User: The target is RPB4, a subunit of RNA polymerase II, from an ecdysozoan. Its sequence is: MVLEFENAETLLISEVHMLLEHRKDQNESAEDEQEFSDVFMKTLTYTDRFRKFKNKETISAVRNLLMQTKKLHKFELAAIANLCPETTEEAKSLIPSLEGRFEDEELQAILDDIQTKRSIQY

The starting nanobody, numbered sequentially like the target, is: QVQLVESGGGLVQPRGSLRLSCAASGFTGIIYEMSWYRQAPGKEREMVSTIIPALGITNYSDSVKGRFTISRDNAKNTVYLHMNSLKPEDTAVYYCNAFSLTSSPWGQGTQVTVSS

The two are predicted to dock like this:
């Protein structure tokens, strides 16, 4: 079982968006343009546009799936979750470090499971 | 079990300094955000400071900006609240909170009393 400490510092785009929304909602009464910088607002918009998972349950399920495979480096986990490639060929093209470390069937099963979790989420 | 334990409270003179600690244990997932809140007698619990460790983002209430600093120990799931230039208005029970996917527990609180 992979310890969460090894993956605690790597956030998915979906998680960043969730946290920024949480921060924004907490400061509704005190919000002004100066306290929510251009960088904050641009990051919120970017993460909303590119997030692949829309709720905490899906995020948790995908993290657990990817963390259970002990072959993934932290950046590979984040890249797979952020990009959600559909095929092993696409995954290896986007994330060259995967080459030679997974059987195609093994990797494809992981990618298919992520797509299933995406299709049943809200 | 999941626990947050605050420590470091006490009695201090005005314009003094104090460091609070919040140690998190028993979490099996990622702690996305840790926060300090406080509650003075007869008042509602209010946010003091937050930190999102992975992003390096901190936030402070207006009443403590420039006086308090939140930080964390990367190795220990521990956050600190460094309180400087303390005022009698800072007297309260200080609570730690953690935000994770499965739980958002509170600690038991630590009393800070600022009096001359």
């Amino acid at each position: 079982m992979v310890l969460e400490f090894e993956n605690a510092e790597t956030l998915l785009i979906s998680e960043v968006h969730m946290l920024l929304e949480h921060r924004k909602d907490q400061n509704e009464s005190a919000e002004d343009e100066q306290e929510f910088s251009d960088v904050f607002m641009k990051t919120l918009t970017y993460t909303d546009r590119f997030r692949k998972f829309k709720n905490k349950e899906t995020i948790s399920a995908v993290r657990n799936l990817l963390m259970q495979t002990k072959k993934l480096h932290k950046f590979e986990l984040a890249a797979i979750a952020n990009l959600c490639p559909e095929t092993t060929e696409e995954a290896k093209s986007l994330i060259p470090s995967l080459e030679g470390r997974f059987e195609d069937e093994e990797l494809q099963a992981i990618l298919d499971d992520i797509q299933t979790k995406r299709s049943i989420q809200y | 079990q999941v626990q947050l334990v605050e420590s470091g409270g006490g009695l201090v003179q005005p314009r003094g300094s104090l460091r609070l600690s919040c140690a998190a244990s028993g979490f099996t997932g990622i702690i996305y955000e840790m926060s300090w809140y406080r509650q003075a007698p007869g008042k509602e619990r209010e946010m003091v400071s937050t930190i999102i460790p992975a992003l390096g983002i901190t936030n402070y209430s207006d009443s403590v900006k420039g006086r308090f600093t939140i930080s964390r120990d990367n190795a220990k799931n521990t956050v600190y609240l460094h309180m400087n230039s303390l005022k009698p208005e800072d007297t309260a029970v200080y609570y730690c909170n953690a935000f994770s996917l499965t739980s958002s527990p509170w600690g038991q609180g630590t009393q800070v009393t600022v009096s001359s």

Where does it sit?

Model: On a mostly helical surface, where the target's greasy L11, M18, L19 and I59 lie among polar E15, H22, R23, Q26, K56, S60 and R63. All structures and binding outcomes here are computed predictions, not measurements.

User: Binder E33 in CDR1 hydrogen-bonds to target H22 and forms a salt bridge with R23, while S100 in CDR3 has no steady contact. How do E33L and S100I affect recognition?

Model: Predicted recognition improves, and this becomes the working design. L33 only grazes target L19, H22, R23 and Q26, and I100 stays clear. The pose shifts: binder I30 reaches target M67, and binder L101's backbone hydrogen-bonds to target K56. The salt bridge seems dispensable, though neither substitution can be credited alone.

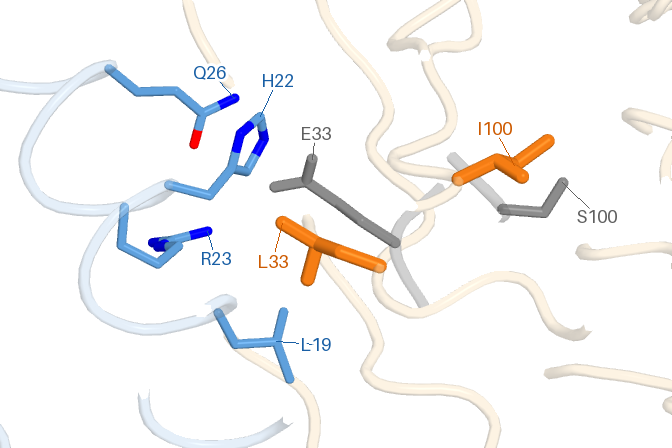
E33L and S100I with target L19, H22, R23 and Q26, showing old side chains in gray, new ones in orange and target residues in blue. These views use one predicted model apiece and draw its polar contacts as dashes; the text follows the consensus of the predictions, so the two can differ.

User: Binder I30 rests against target R63 and M67, and L33 brushes the helix around H22. Do I30V and L33F favour complex formation?

Model: It is predicted to be strongly disfavoured, with no reliable pose. Valine may lose reach, or phenylalanine may crowd the helix.

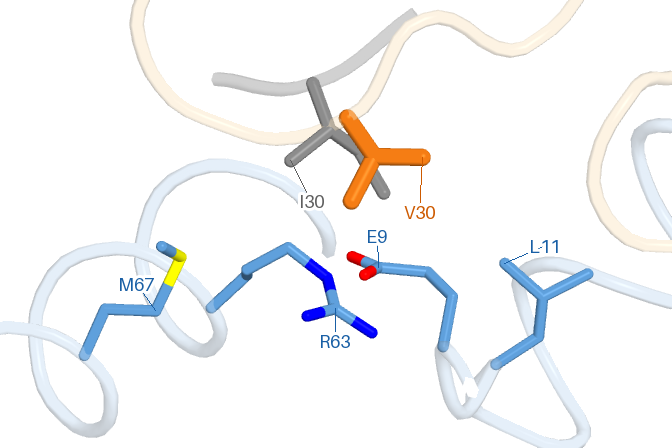
I30V with target E9, L11, R63 and M67.

User: Next come Y32F, L33E, F99S and L101I. Binder Y32 hydrogen-bonds to target E15, L33 grazes R23, F99 covers M18, L19 and H22, and L101 lies against M18, K56, I59 and S60. Is this likely to hurt?

Model: Yes, badly; the prediction finds no convincing complex. Losing both the tyrosine hydroxyl and the ring at 99 could explain it.

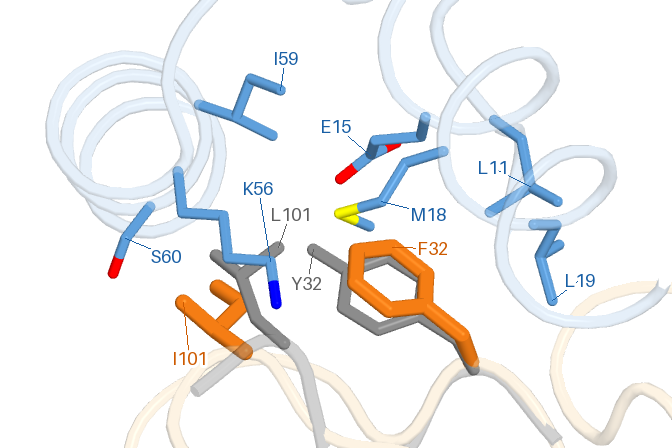
Y32F and L101I laid onto the earlier pose, with target E15, M18, K56 and I59.

User: Binder I57 has no steady contact, and S104 just reaches target H22. Is the variant with I57L and S104D a downgrade?

Model: No, essentially a lateral move in the predictions, so the working design stays. Neither new residue holds a contact, which probably explains the tolerance.

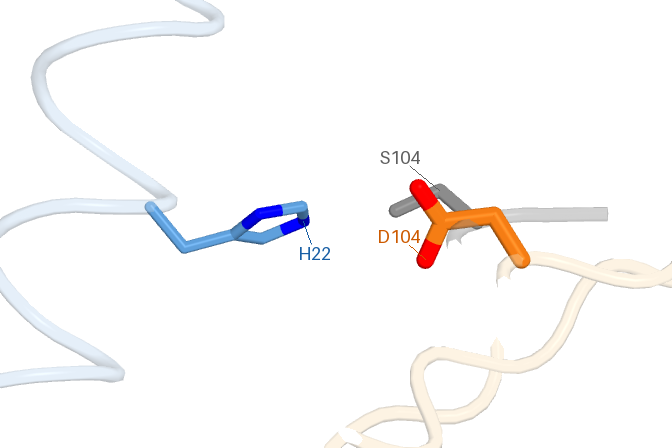
S104D with target H22.

User: Binder G29 in CDR1 skims target N64 and M67. Gain, loss or no change from G29D?

Model: A large predicted loss, with no dependable pose. Aspartate may bring charge too near the methionine, or restrict a loop that relies on glycine's flexibility.

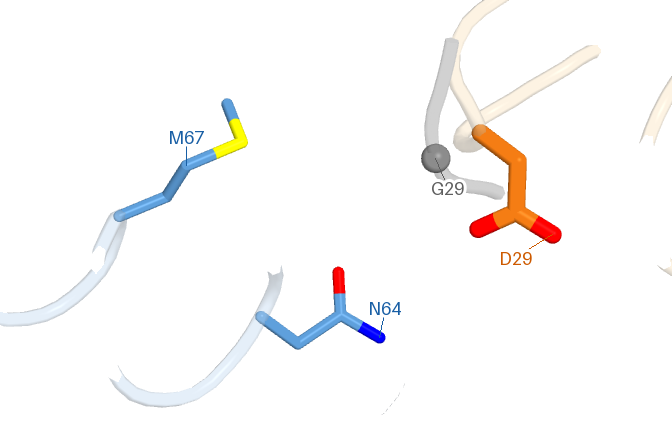
G29D with target N64 and M67.

User: Binder G29 and L33 touch lightly, Y32 contacts target L11, E15 and M18, and L55 in CDR2 leans on target L11. What do G29Y, Y32R, L33F and L55G do to recognition?

Model: Predicted recognition suffers greatly, and no clear arrangement emerges. CDR1 gains bulk and charge while position 55 loses its side chain; any of these could be responsible.

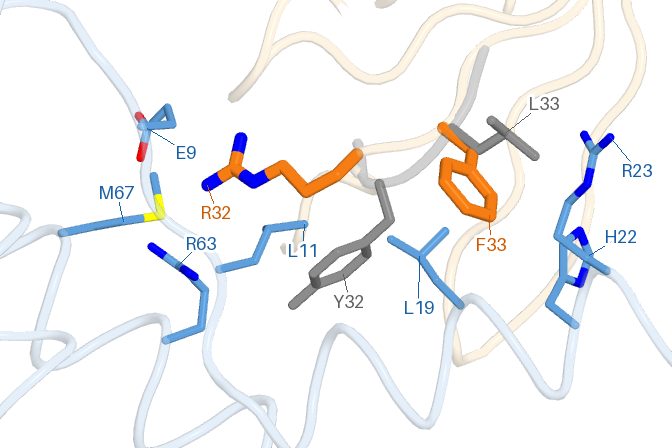
Y32R and L33F laid onto the earlier pose, with target L11, L19, H22 and R63.

User: Binder F99 in CDR3 covers target M18, L19 and H22. Does F99G favour the complex or disfavour it?

Model: It strongly disfavours the modelled complex, which has no trustworthy pose. This substitution stands alone, so the ring probably anchors the binder on that largely hydrophobic patch.

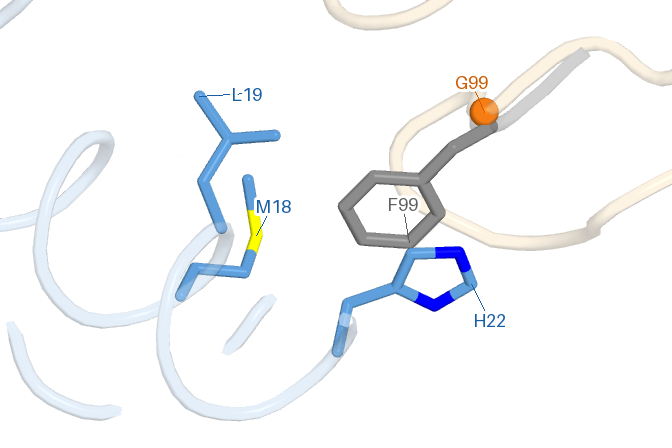
F99G laid onto the earlier pose, with target M18, L19 and H22.

User: Would Y32L and L33F hurt? Binder Y32 bonds to target E15, and L33 sits loosely beside L19 and R23.

Model: Yes, severe harm is expected, and placement becomes uncertain. Leucine cannot hydrogen-bond to E15, though the bulkier F33 is also a suspect.

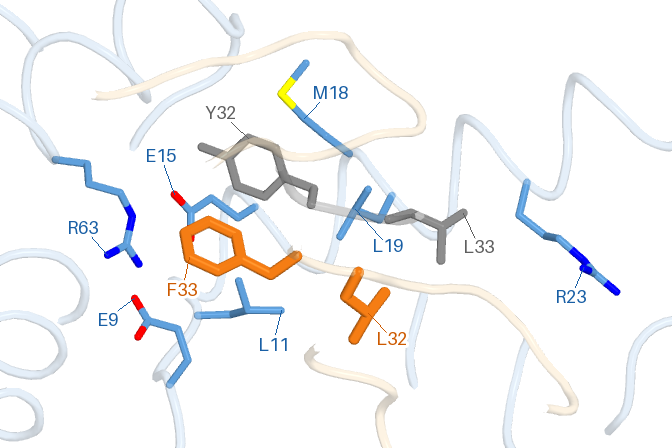
Y32L and L33F with target L11, E15, L19 and R23.

User: Binder N59 in CDR2 makes no lasting contact. Is N59W a downgrade?

Model: No, a large predicted upgrade, and the new working design. W59 lies against target R23 and F40. Its broad indole suits both arginine and aromatic side chains, and probably covers surface that asparagine leaves bare. Binder L33 now settles against target H22, binder S35 hydrogen-bonds to target Q26, and binder I30 trades target M67 for E9.

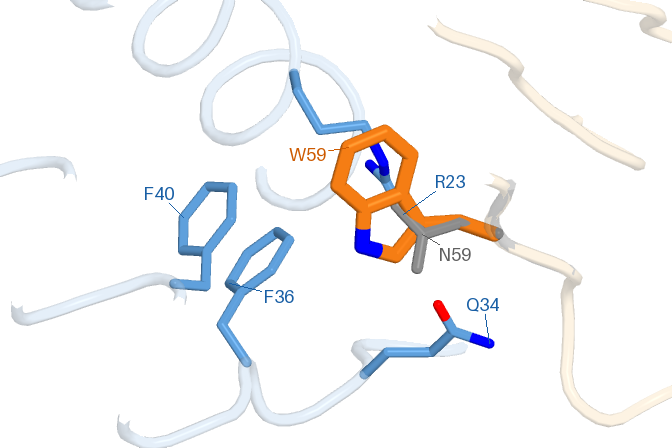
N59W with target R23, Q34, F36 and F40, the old binder laid onto the new pose.

User: Binder Y32 now contacts target L11, E15 and L19, and L55 touches L11. Gain, loss or no change from Y32R and L55P?

Model: A predicted loss. R32 keeps target L11 and L19 and forms a salt bridge with E15, but approaches the like-charged target R63. Binder P55 and A54 both let go of target L11. Repulsion and lost packing may outweigh the salt bridge.

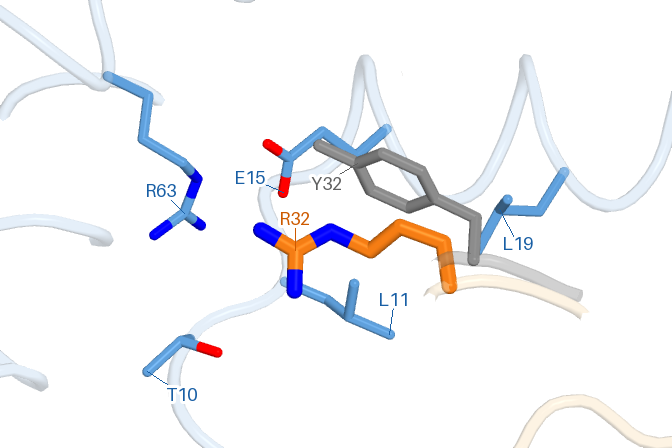
Y32R with target L11, E15, L19 and R63.

User: Binder L101 nestles among target M18, K56, I59 and S60, with a backbone bond to K56. How does L101Y affect recognition?

Model: It suffers greatly in the prediction. Y101 keeps only target S60, while binder L33 and T50 lose target R23. Binder W59 gains a bond to target Q26, but binder S35 loses its own. With these neighbours, the larger ring apparently cannot take leucine's place.

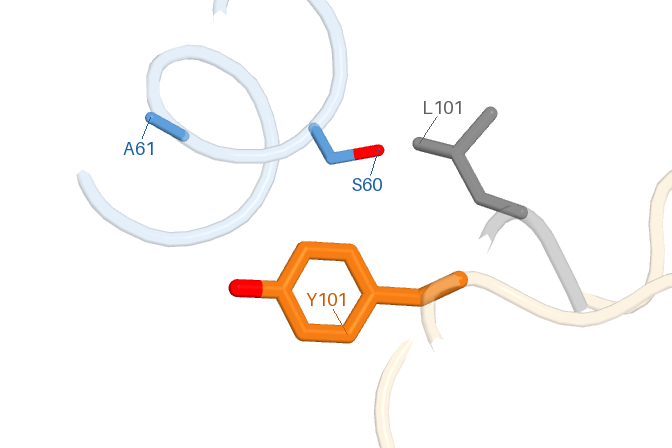
L101Y with target S60 and A61, the old binder laid onto the new pose.

User: Binder Y32 and L55 share target L11, while L33 and F99 share L19 and H22. Do Y32M, L33F, L55V and F99W favour complex formation?

Model: It is heavily disfavoured, with no credible predicted pose. Enlarging both residues over target L19 and H22 may overfill that space, though the other substitutions could contribute.

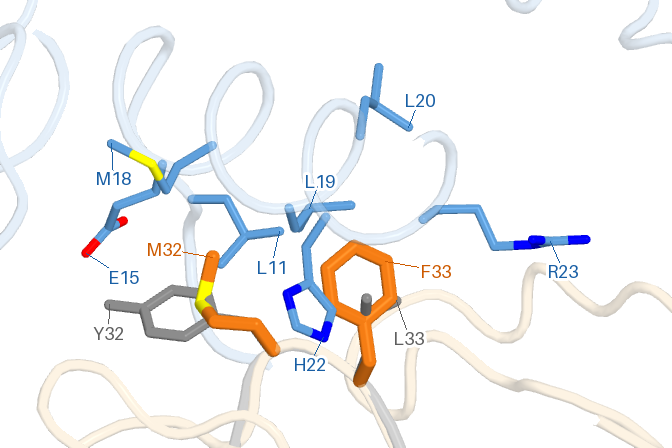
L33F and Y32M laid onto the earlier pose, with target E15, L19, H22 and R23.

User: Are L33Y, F99Y, L101I and T102F likely to hurt? Binder L33, F99 and L101 span the target from R23 across M18 to S60, and T102 grazes K56.

Model: Yes, they are predicted to hurt. The pose moves: Y33 keeps only target H22, and Y99 only M18. I101 meets target S60 and R63, and F102 meets S60 and N64. Binder S35 and Y37 lose their bonds to target Q26, so the new packing seems poor compensation.

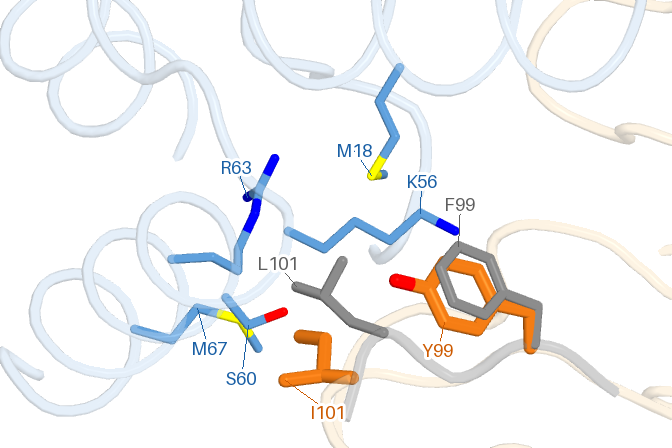
L101I and F99Y with target M18, K56, S60 and R63, the old binder laid onto the new pose.

User: Binder Y32 hydrogen-bonds to target E15, and L33 fits against L19, H22 and R23. Is the variant with Y32F and L33F a downgrade?

Model: Yes, a steep predicted downgrade, without a settled pose. Every variant carrying F33 fares badly, suggesting crowding, but it never appears alone, and here the hydroxyl that bonds to E15 also goes.

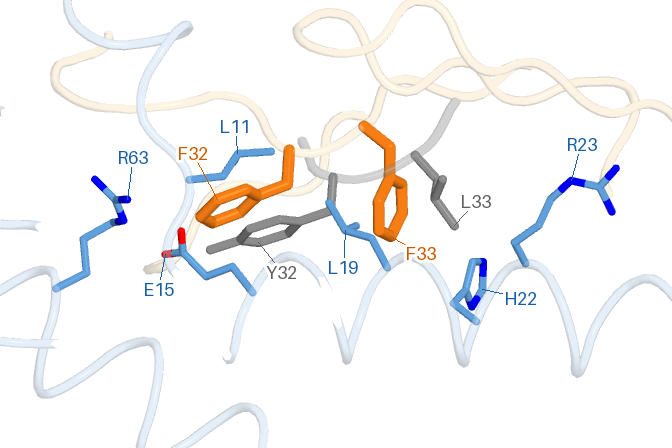
Y32F and L33F with target E15, L19, H22 and R23.

User: Binder Y32 touches target L11, E15 and L19, and T102 brushes K56. Gain, loss or no change from Y32W and T102I?

Model: A large computed loss. W32 keeps target L11 and L19 but loses E15, while I102 only skims K56 and S60. Leaving the glutamate without its partner is a plausible cause.

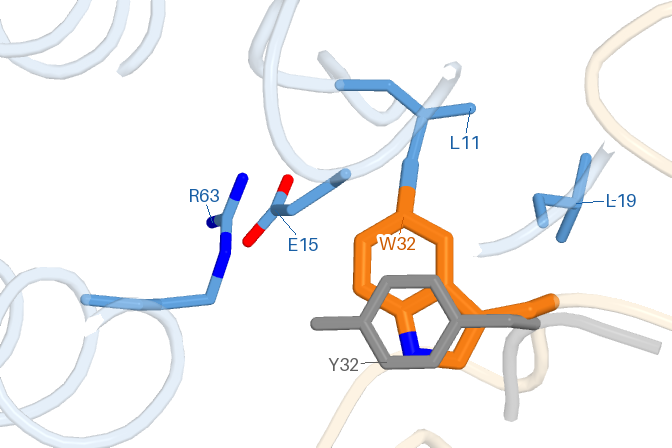
Y32W with target L11, E15, L19 and R63.

User: Binder I30, Y32 and L55 all touch target L11, and L101 sits by M18 and I59. What do I30V, Y32I, L55Q and L101D do to recognition?

Model: Predicted recognition falls sharply, leaving no reliable placement. Glutamine and aspartate are likely poor matches for those greasy surfaces, and isoleucine offers target E15 no hydrogen bond.

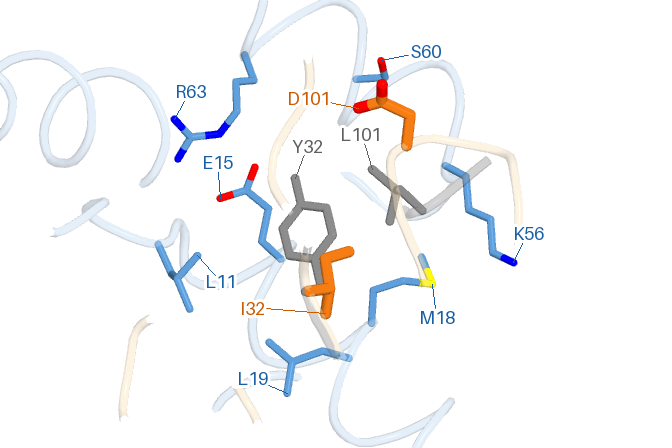
Y32I and L101D laid onto the earlier pose, with target L11, E15, M18 and K56.

User: Binder G29 now has no steady contact, and W59 rests on target R23 and F40. Is the complex favoured by G29S and W59N?

Model: No, it is strongly disfavoured in the prediction. N59 only grazes target R23, and S29 brushes S60, R63 and N64. The pose shifts, and binder L33 loses its packing. This fits tryptophan's earlier benefit, although the serine may add to the damage.

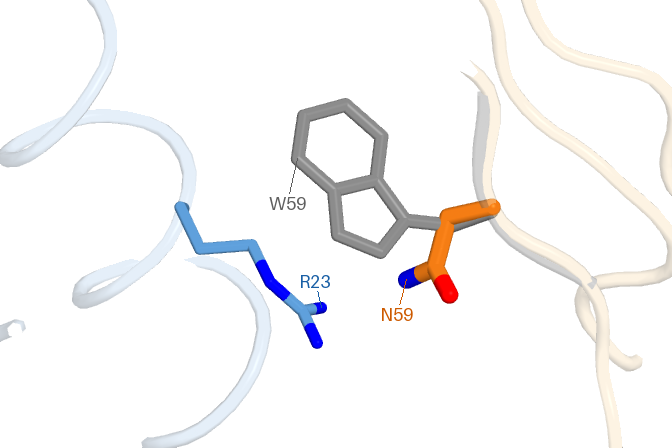
W59N with target R23, the old binder laid onto the new pose.

User: Binder T28 and I31 have no steady contacts, Y32 bonds to target E15, and L101 sits among M18, K56, I59 and S60. Would T28S, I31F, Y32G and L101Y hurt?

Model: No, they are predicted to help, and are carried forward. Binder Y101 now hydrogen-bonds to target E15 and packs against M18, I59, S60 and R63. F31 covers target E9, R63 and M67, G32 only grazes L19, and S28 stays clear. Binder T102 also gains target K56 and E57, and binder D62 bonds to target Q34.

Since L101Y alone fares badly, glycine at 32 probably makes room for Y101 to take over E15. F31 may contribute too; no variant separates them.

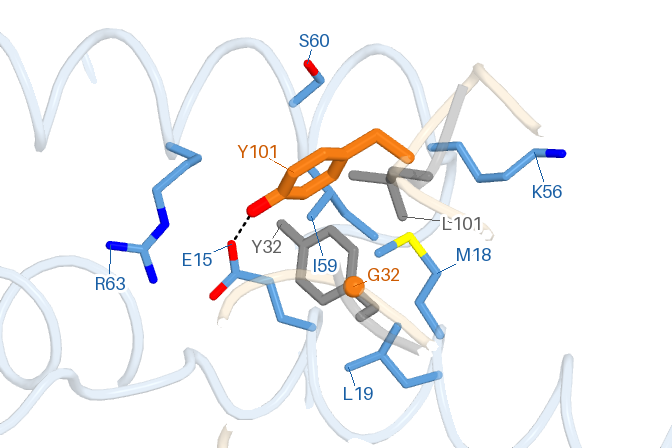
L101Y and Y32G with target E15, M18, I59, S60 and R63.

User: Which design is best overall?

Model: That last variant, predicted to be far better than the start, with a confidently modelled interface. It carries T28S, I31F, Y32G, E33L, N59W, S100I and L101Y: QVQLVESGGGLVQPRGSLRLSCAASGFSGIFGLMSWYRQAPGKEREMVSTIIPALGITWYSDSVKGRFTISRDNAKNTVYLHMNSLKPEDTAVYYCNAFIYTSSPWGQGTQVTVSS

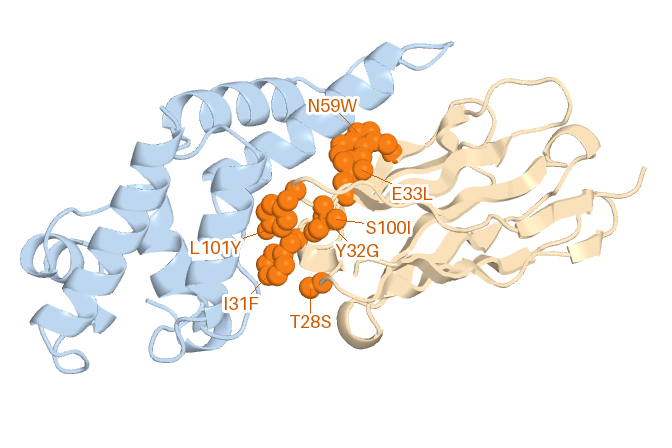
The final complex, with the target pale blue, the binder pale orange and side chains that differ from the start as orange spheres.

User: What does this target want from a binder?

Model: The predictions favour phenylalanine at binder 99 over target M18, L19 and H22, and tryptophan at 59 against target R23, F36 and F40. Single substitutions support both. They also favour a tyrosine hydroxyl for target E15, either from binder Y32 with leucine at 101, or from Y101 with glycine at 32 and phenylalanine at 31.

Around these, the best design has leucine at 33 against target L19, H22 and R23, and nonpolar A54 and L55 on target L11. Binder S35, Y37 and T50 offer hydroxyls to target Q26.

The predictions argue against removing the ring at 99, aspartate at 29, and tyrosines at both 32 and 101. With less certainty, because these come only in combinations, they also disfavour aromatics at 33, arginine at 32 near target R63, and leaving target E15 unpartnered.